# Antibody Fv design against TIM14

The target is TIM14, a subunit of the mitochondrial import inner membrane translocase. The site spans several helices and two loops.

Target sequence: MMMKPSSGSGKWIQGGFQAKMDRKEAAQILGLRESSVTRNRIKEAHRRMMIANHPDRGGSPYLASKINEAKDLLDRNTSR

Starting Fv: VH: QVQLVESGGGLVKPGGSLRLSCVSSGFTSSAALMSWVRQAPGGGLEWVANILPNGAFPYYVDSVKGRFTSSRDNTKNSLFLQLNSLRAEDTGIYYCTRFISTRNNWGQGTLVTVSS VL: DVVLTQSPLSLPVILGQPASISCRSSQSLLYNGRFSFLNWFQQRPGQSPRRLIYKHSDRASGVPERFSGSGSGTDFTLEISRVEAEDVGIYYCMQNLAASETFGQGTKVEIK

Co-folded model of the target and the binder:
Amino acid sequence: MMMKPSSGSGKWIQGGFQAKMDRKEAAQILGLRESSVTRNRIKEAHRRMMIANHPDRGGSPYLASKINEAKDLLDRNTSR
Amino acid sequence: QVQLVESGGGLVKPGGSLRLSCVSSGFTSSAALMSWVRQAPGGGLEWVANILPNGAFPYYVDSVKGRFTSSRDNTKNSLFLQLNSLRAEDTGIYYCTRFISTRNNWGQGTLVTVSS
Amino acid sequence: DVVLTQSPLSLPVILGQPASISCRSSQSLLYNGRFSFLNWFQQRPGQSPRRLIYKHSDRASGVPERFSGSGSGTDFTLEISRVEAEDVGIYYCMQNLAASETFGQGTKVEIK
């Protein structure tokens, strides 16, 4: 039986979506480090997220829209 | 062979804390949308928290915002739910669930009882 | 929040006979004019819930053909064409269109 709150080792992700997504949040949604974002990594992360949660497969459309927004934001800001 | 095993439930007084764990096997939990769902003694089901693949955002039902925190440890294929400031209405069976593609799996649940 | 209202809340059934459960949503669950994001779950006594139906009418893997979902927009039905003893349990509708997923109250199915 677990009785103590987690103090975490730094792997915890803060919850909630911002009203307007920024680059930091977009990277967090796709599970990428901001400093290591590349077009290949964006593509692969988006694919994995959509495999888990695609509306055509019964996944949440709300969540899918956030995932797509994150991809589009990072694509606009990534040259390679 | 997909399995999810919850643990960490128990009896706690109002205002207390518990940490629930969900250990996954037969799949990589970071590849799935993971969720916590609770079932009240009367049978009602409530989606409590979702946590995105790859350890992205958790997000919560309004009634637990600020009190519950969900997280994951990918090195242990584990999902956690930290329950703080517990109230009597938080009493129930807490399940972890996974969604990936068209598949949905549930653990057996762990009982949380909040009582004086 | 989207409120789901099930009817009836208690459903005595006769083995071999059909049964149906209704779920009404306070808001349309239709997505892009194509699918309604309404799910059905079954919980047998002493077991965890299991998903029967997603996207209002798609049967989940391993779910017998005697279970079918229908409806659109705000009104949905789960049908069991011929009730078997193993169908005893509580049935829940659930929507995953909105930001917060919500469940109906549940319908307890028991053999008469």

The structures and effects on binding below are estimates from computation, not measurements. Numbering runs sequentially along each chain. Binder residues are marked VH or VL, and unmarked residues belong to the target. Each candidate is compared with the reference, the best design so far.

1. With VH N54P and VL F37Y, predicted binding is better. In CDR-H2, VH P54 rests on G31, which the asparagine only grazed. In CDR-L1, VL Y37 keeps the ring contacts with P55, G58 and P61 and adds a hydrogen bond to the P55 backbone. The pose also shifts, so neither edit can take sole credit. This candidate becomes the reference.

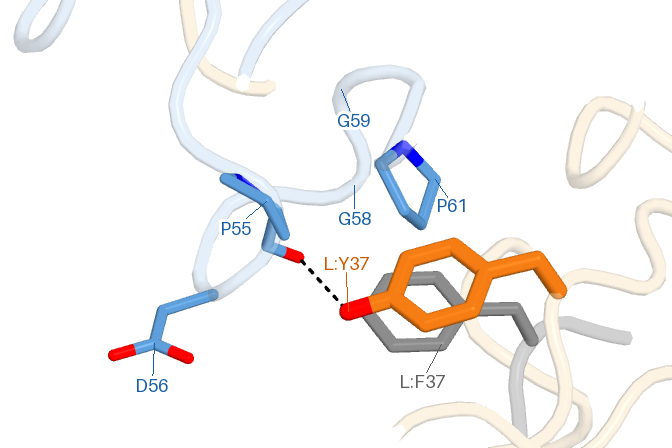
VL F37Y beside P55, G58 and P61, with the old side chain gray, the new one orange and target residues blue. Here and below, any dashes link polar atoms that lie close in one sampled model; only those that persist from model to model count as bonds in the text.

2. VH A31F, VL A98E and VL E101F are expected to leave binding about as is. VH F31 in CDR-H1 adds R48 to the alanine's contact with M49. In CDR-L3, VL F101 reaches S60, while VL 98 stays peripheral. The added contacts bring no net gain, and the edits are dropped.

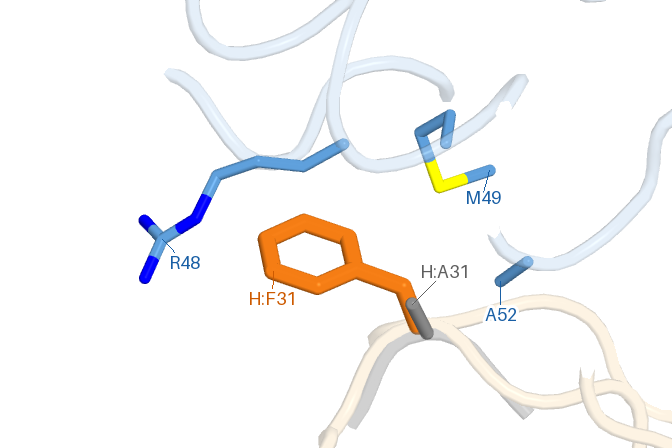
VH A31F beside R48, M49 and A52.

3. Given VH T102E and VL Y37F, modelled binding stays about level. VH E102 in CDR-H3 adds a salt bridge to the existing contact with R57, while VL F37 gives up the hydrogen bond to P55. These may cancel, or both may matter little. The reference stands.

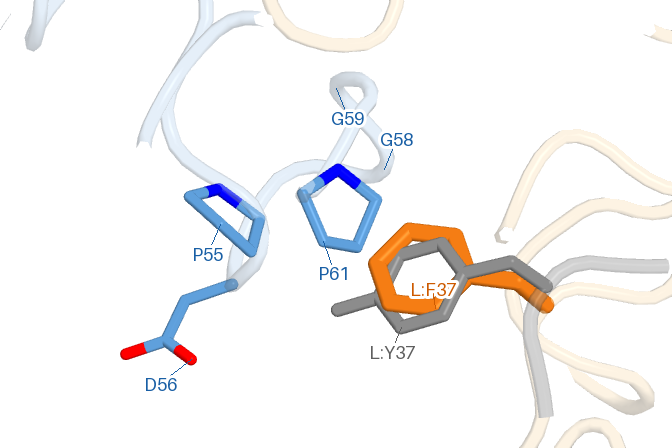
VL Y37F beside P55, G58 and P61.

4. Predicted affinity for VH P54L, VH F57N and VL L97V stays about the same. VH L54 reaches L32 as well as G31. VH N57 in CDR-H2 loses the ring's contacts with E25, Q28 and I29, and the shorter VL V97 in CDR-L3 draws back from P61. The phenylalanine seems dispensable, but nothing is carried forward.

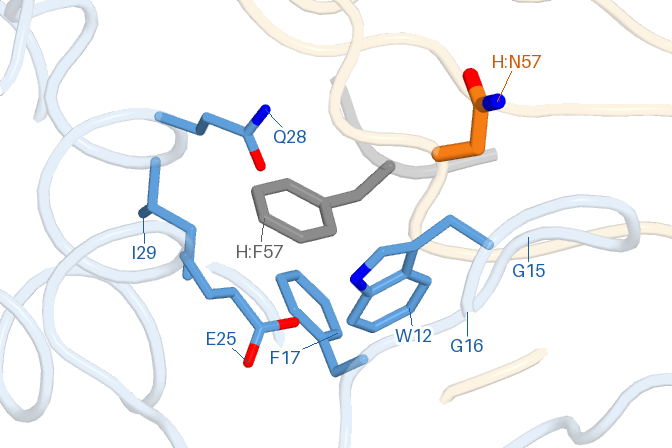
VH F57N near F17, E25, Q28 and I29.

5. VH A56T with VL Y37S is estimated to make little difference to binding. The pose shifts, and VH 56 in CDR-H2 trades Q28 for I13. The small VL S37 keeps only P61, losing P55 and G58. The contacts do not explain why this is tolerated. The reference is unchanged.

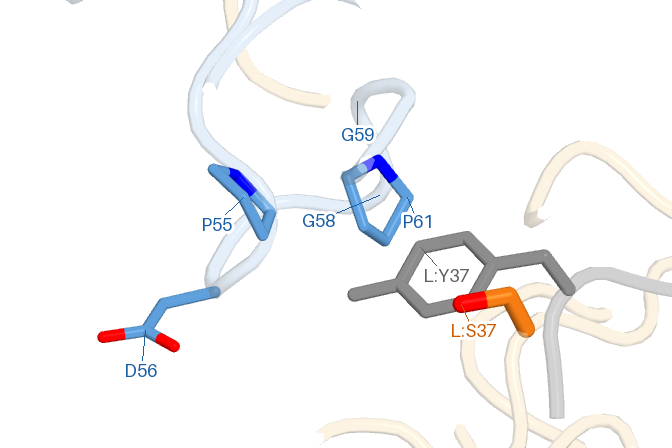
VL Y37S near P55, G58 and P61.

6. The candidate with VH A56N, VH Y59V and VL Y54F is predicted to associate about as readily as the reference. In CDR-H2, VH N56 leaves Q28 and VH V59 only brushes G15 and G16. Framework residue VL F54 still lies against R57 and G58, suggesting that the ring suffices without its hydroxyl. These edits are set aside.

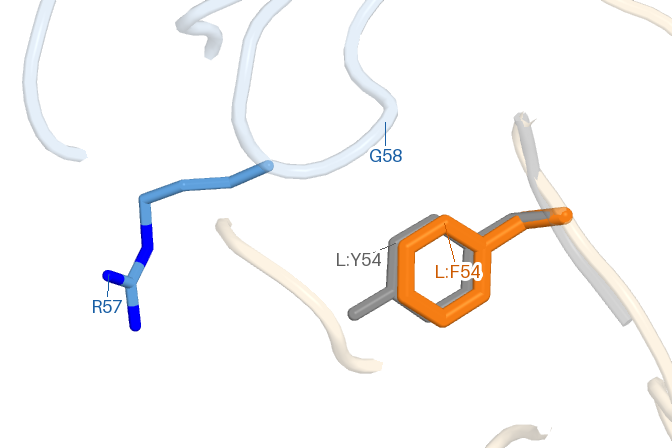
VL Y54F beside R57 and G58.

7. With VH L52I, VL Y31N and VL Y37L, predicted binding is about the same. VH I52 in CDR-H2 preserves the hydrophobic contacts with F17 and L63. Both edited CDR-L1 positions lose P55, but nearby VL F35 picks up P55 and D56, perhaps compensating. The reference holds.

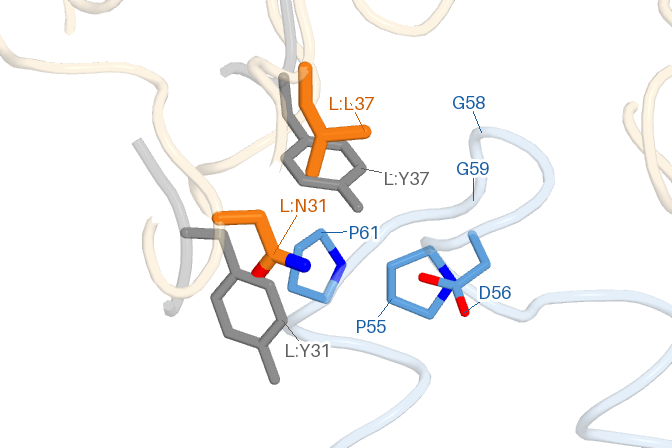
VL Y37L and VL Y31N near P55, G58 and P61.

8. VH P53G, VH F57V and VH I100Y are expected to improve binding. VH G53 largely releases M49. VH V57 leaves E25, Q28 and I29 to touch G15 and form a backbone hydrogen bond with G16. In CDR-H3, VH Y100 touches A52, as the isoleucine did. Smaller residues may let CDR-H2 settle against the glycine-rich loop. All three edits enter the reference.

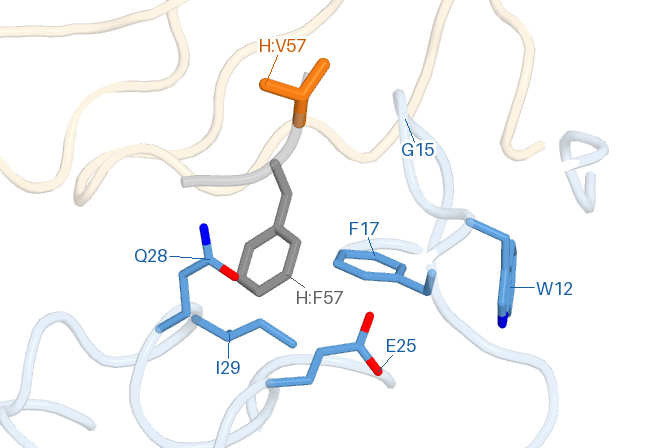
VH F57V near G15, F17, Q28 and I29.

9. Given VH V57F and VH Y100I, modelled binding drops. VH F57 returns to E25, Q28 and I29 and loses the G16 hydrogen bond. VH I100 touches N53 and H54 besides A52, but the pose shifts and VH S101 loses its backbone bond to A52. Since VH G53 remains, the previous gain likely needs the valine, the tyrosine or both. The reference keeps them.

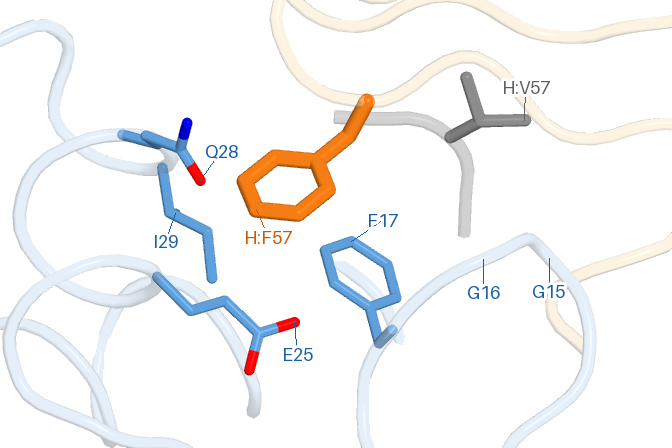
VH V57F near G16, F17, E25, Q28 and I29.

10. Predicted affinity for VH L52D with VH T102L goes down sharply. VH 52 loses M49 and has no stable partner, plausibly because a carboxylate suits this hydrophobic surface poorly. VH L102 gains a backbone bond with R57 and contact with G58, but the pose shifts and VH A31 loses M49 and N53. Both edits are discarded.

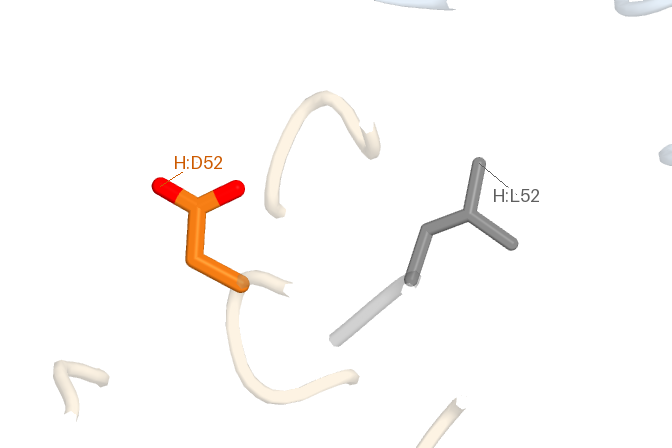
VH L52D, with the old binder overlaid on the new pose and no target residue close enough to draw.

11. VH Y59M with VL N96Y is estimated to diminish binding greatly. VH M59 reaches F17, where the tyrosine only skimmed G16. In CDR-L3, VL Y96 lies against G58 and G59 but loses the asparagine's hydrogen bonds to G58 and S60. The pose shifts, and CDR-H3 loses contacts with A52. The ring may be too bulky for this loop, though the edits are not separated. Neither is kept.

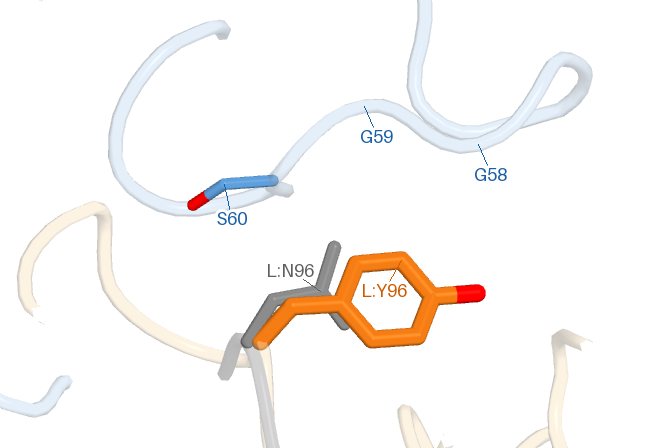
VL N96Y beside G58, G59 and S60, with the old binder overlaid on the new pose.

12. The candidate with VH P58A, VH T102V and VL F35H is predicted to bind about as well as the reference. VH A58 in CDR-H2 loses L63 but retains F17 and a backbone bond to G16, which evidently needs no proline. VH V102 still touches R57, and VL H35 loses a marginal contact with D56. The reference stays.

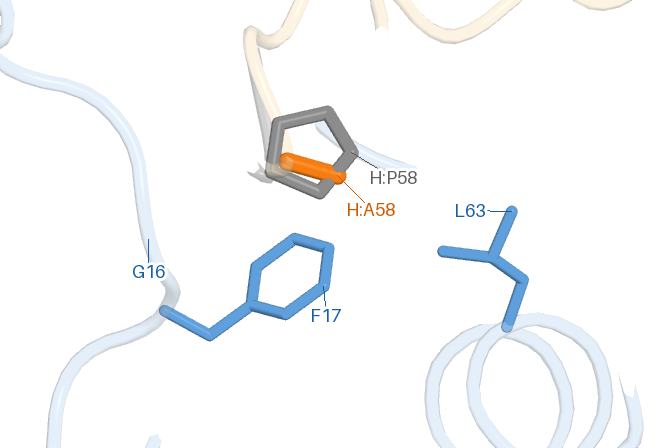
VH P58A near G16, F17 and L63.

13. With VH A31F, VL L97M and VL E101F, predicted binding is better. VH F31 keeps the contacts with R48 and M49 and the backbone bond to N53, presumably offering more nonpolar surface. VL M97 stays on P61, VL F101 gains S60, and VH V57 now reaches F17, Q28 and I29. Both phenylalanines appeared without benefit in candidate 2, so the different background or third edit probably matters. This becomes the reference.

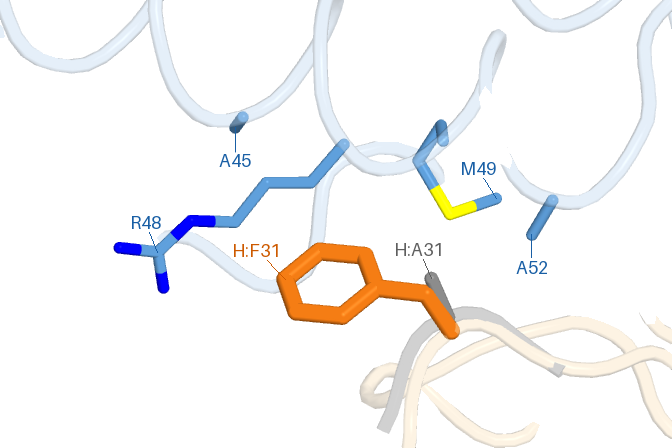
VH A31F beside A45, R48, M49 and A52.

14. VH L33Y, VH Y59M and VH T102S are expected to weaken binding. VH Y33 in CDR-H1 extends beyond L63 to N53, G59 and S60, and VH M59 trades G16 for F17 and L63. However, VH S102 loses R57, VH L52 loses L63, and VH S101 loses its bond to A52. The larger side chains may displace useful neighbors. The edits are dropped.

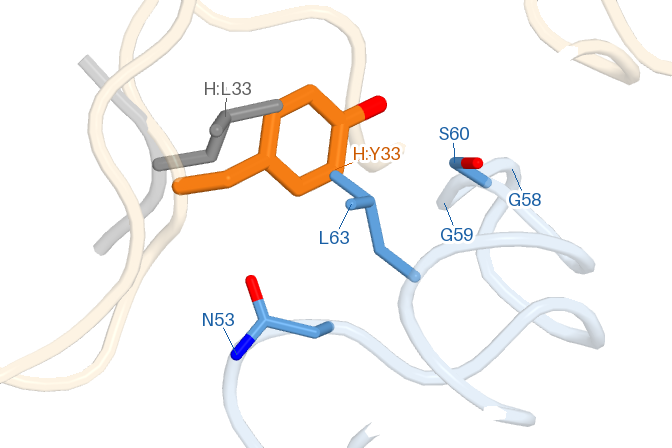
VH L33Y beside N53, G59, S60 and L63.

15. Given VH Y100L and VH T102W, modelled binding falls. VH L100 leaves A52 and only grazes R57 through G59, while VH W102, despite its size, hardly reaches R57. A looser CDR-H3 fit is the likely cause. The reference is retained.

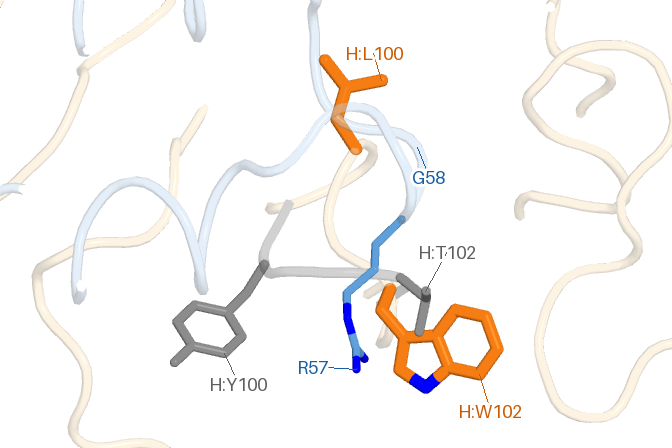
VH Y100L and VH T102W near R57 and G58, with the old binder overlaid on the new pose.

The best design is candidate 13, with a confidently modelled interface and far better predicted binding than the start. It carries VH A31F, P53G, N54P, F57V and I100Y, and VL F37Y, L97M and E101F.

Final Fv: VH: QVQLVESGGGLVKPGGSLRLSCVSSGFTSSFALMSWVRQAPGGGLEWVANILGPGAVPYYVDSVKGRFTSSRDNTKNSLFLQLNSLRAEDTGIYYCTRFYSTRNNWGQGTLVTVSS VL: DVVLTQSPLSLPVILGQPASISCRSSQSLLYNGRFSYLNWFQQRPGQSPRRLIYKHSDRASGVPERFSGSGSGTDFTLEISRVEAEDVGIYYCMQNMAASFTFGQGTKVEIK

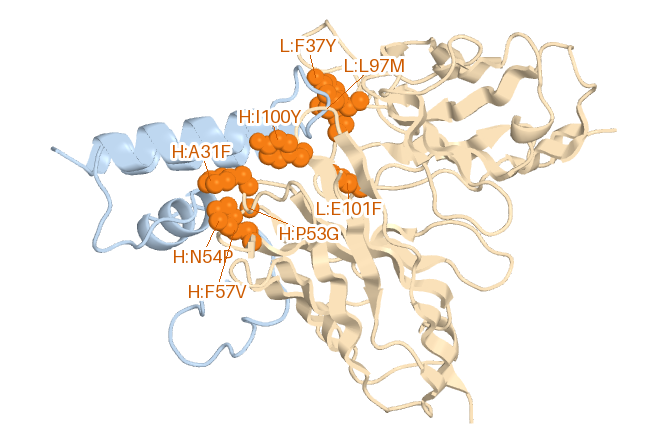
The final complex, with the target pale blue, the binder pale orange and side chains that differ from the start as orange spheres.

The predictions favor nonpolar cover on the target's helices: VH F31 on R48 and M49, leucines at VH 33 and 52 around L63, compact VH V57 near F17 and I29, and aromatic VH Y100 on A52. On the P55–S60 loop, they favor backbone hydrogen bonds from VL K55 and N96, with a modest side chain such as threonine or valine at VH 102 against R57. VL M97 and F101 cover P61 and S60, while VL 37 tolerates several substitutions.

The predictions argue most strongly against the combinations containing aspartate at VH 52 or tyrosine at VL 96. They also disfavor those with tyrosine at VH 33, methionine at VH 59 or loss of VH Y100. Because every candidate combines edits, these single-position preferences remain inferences.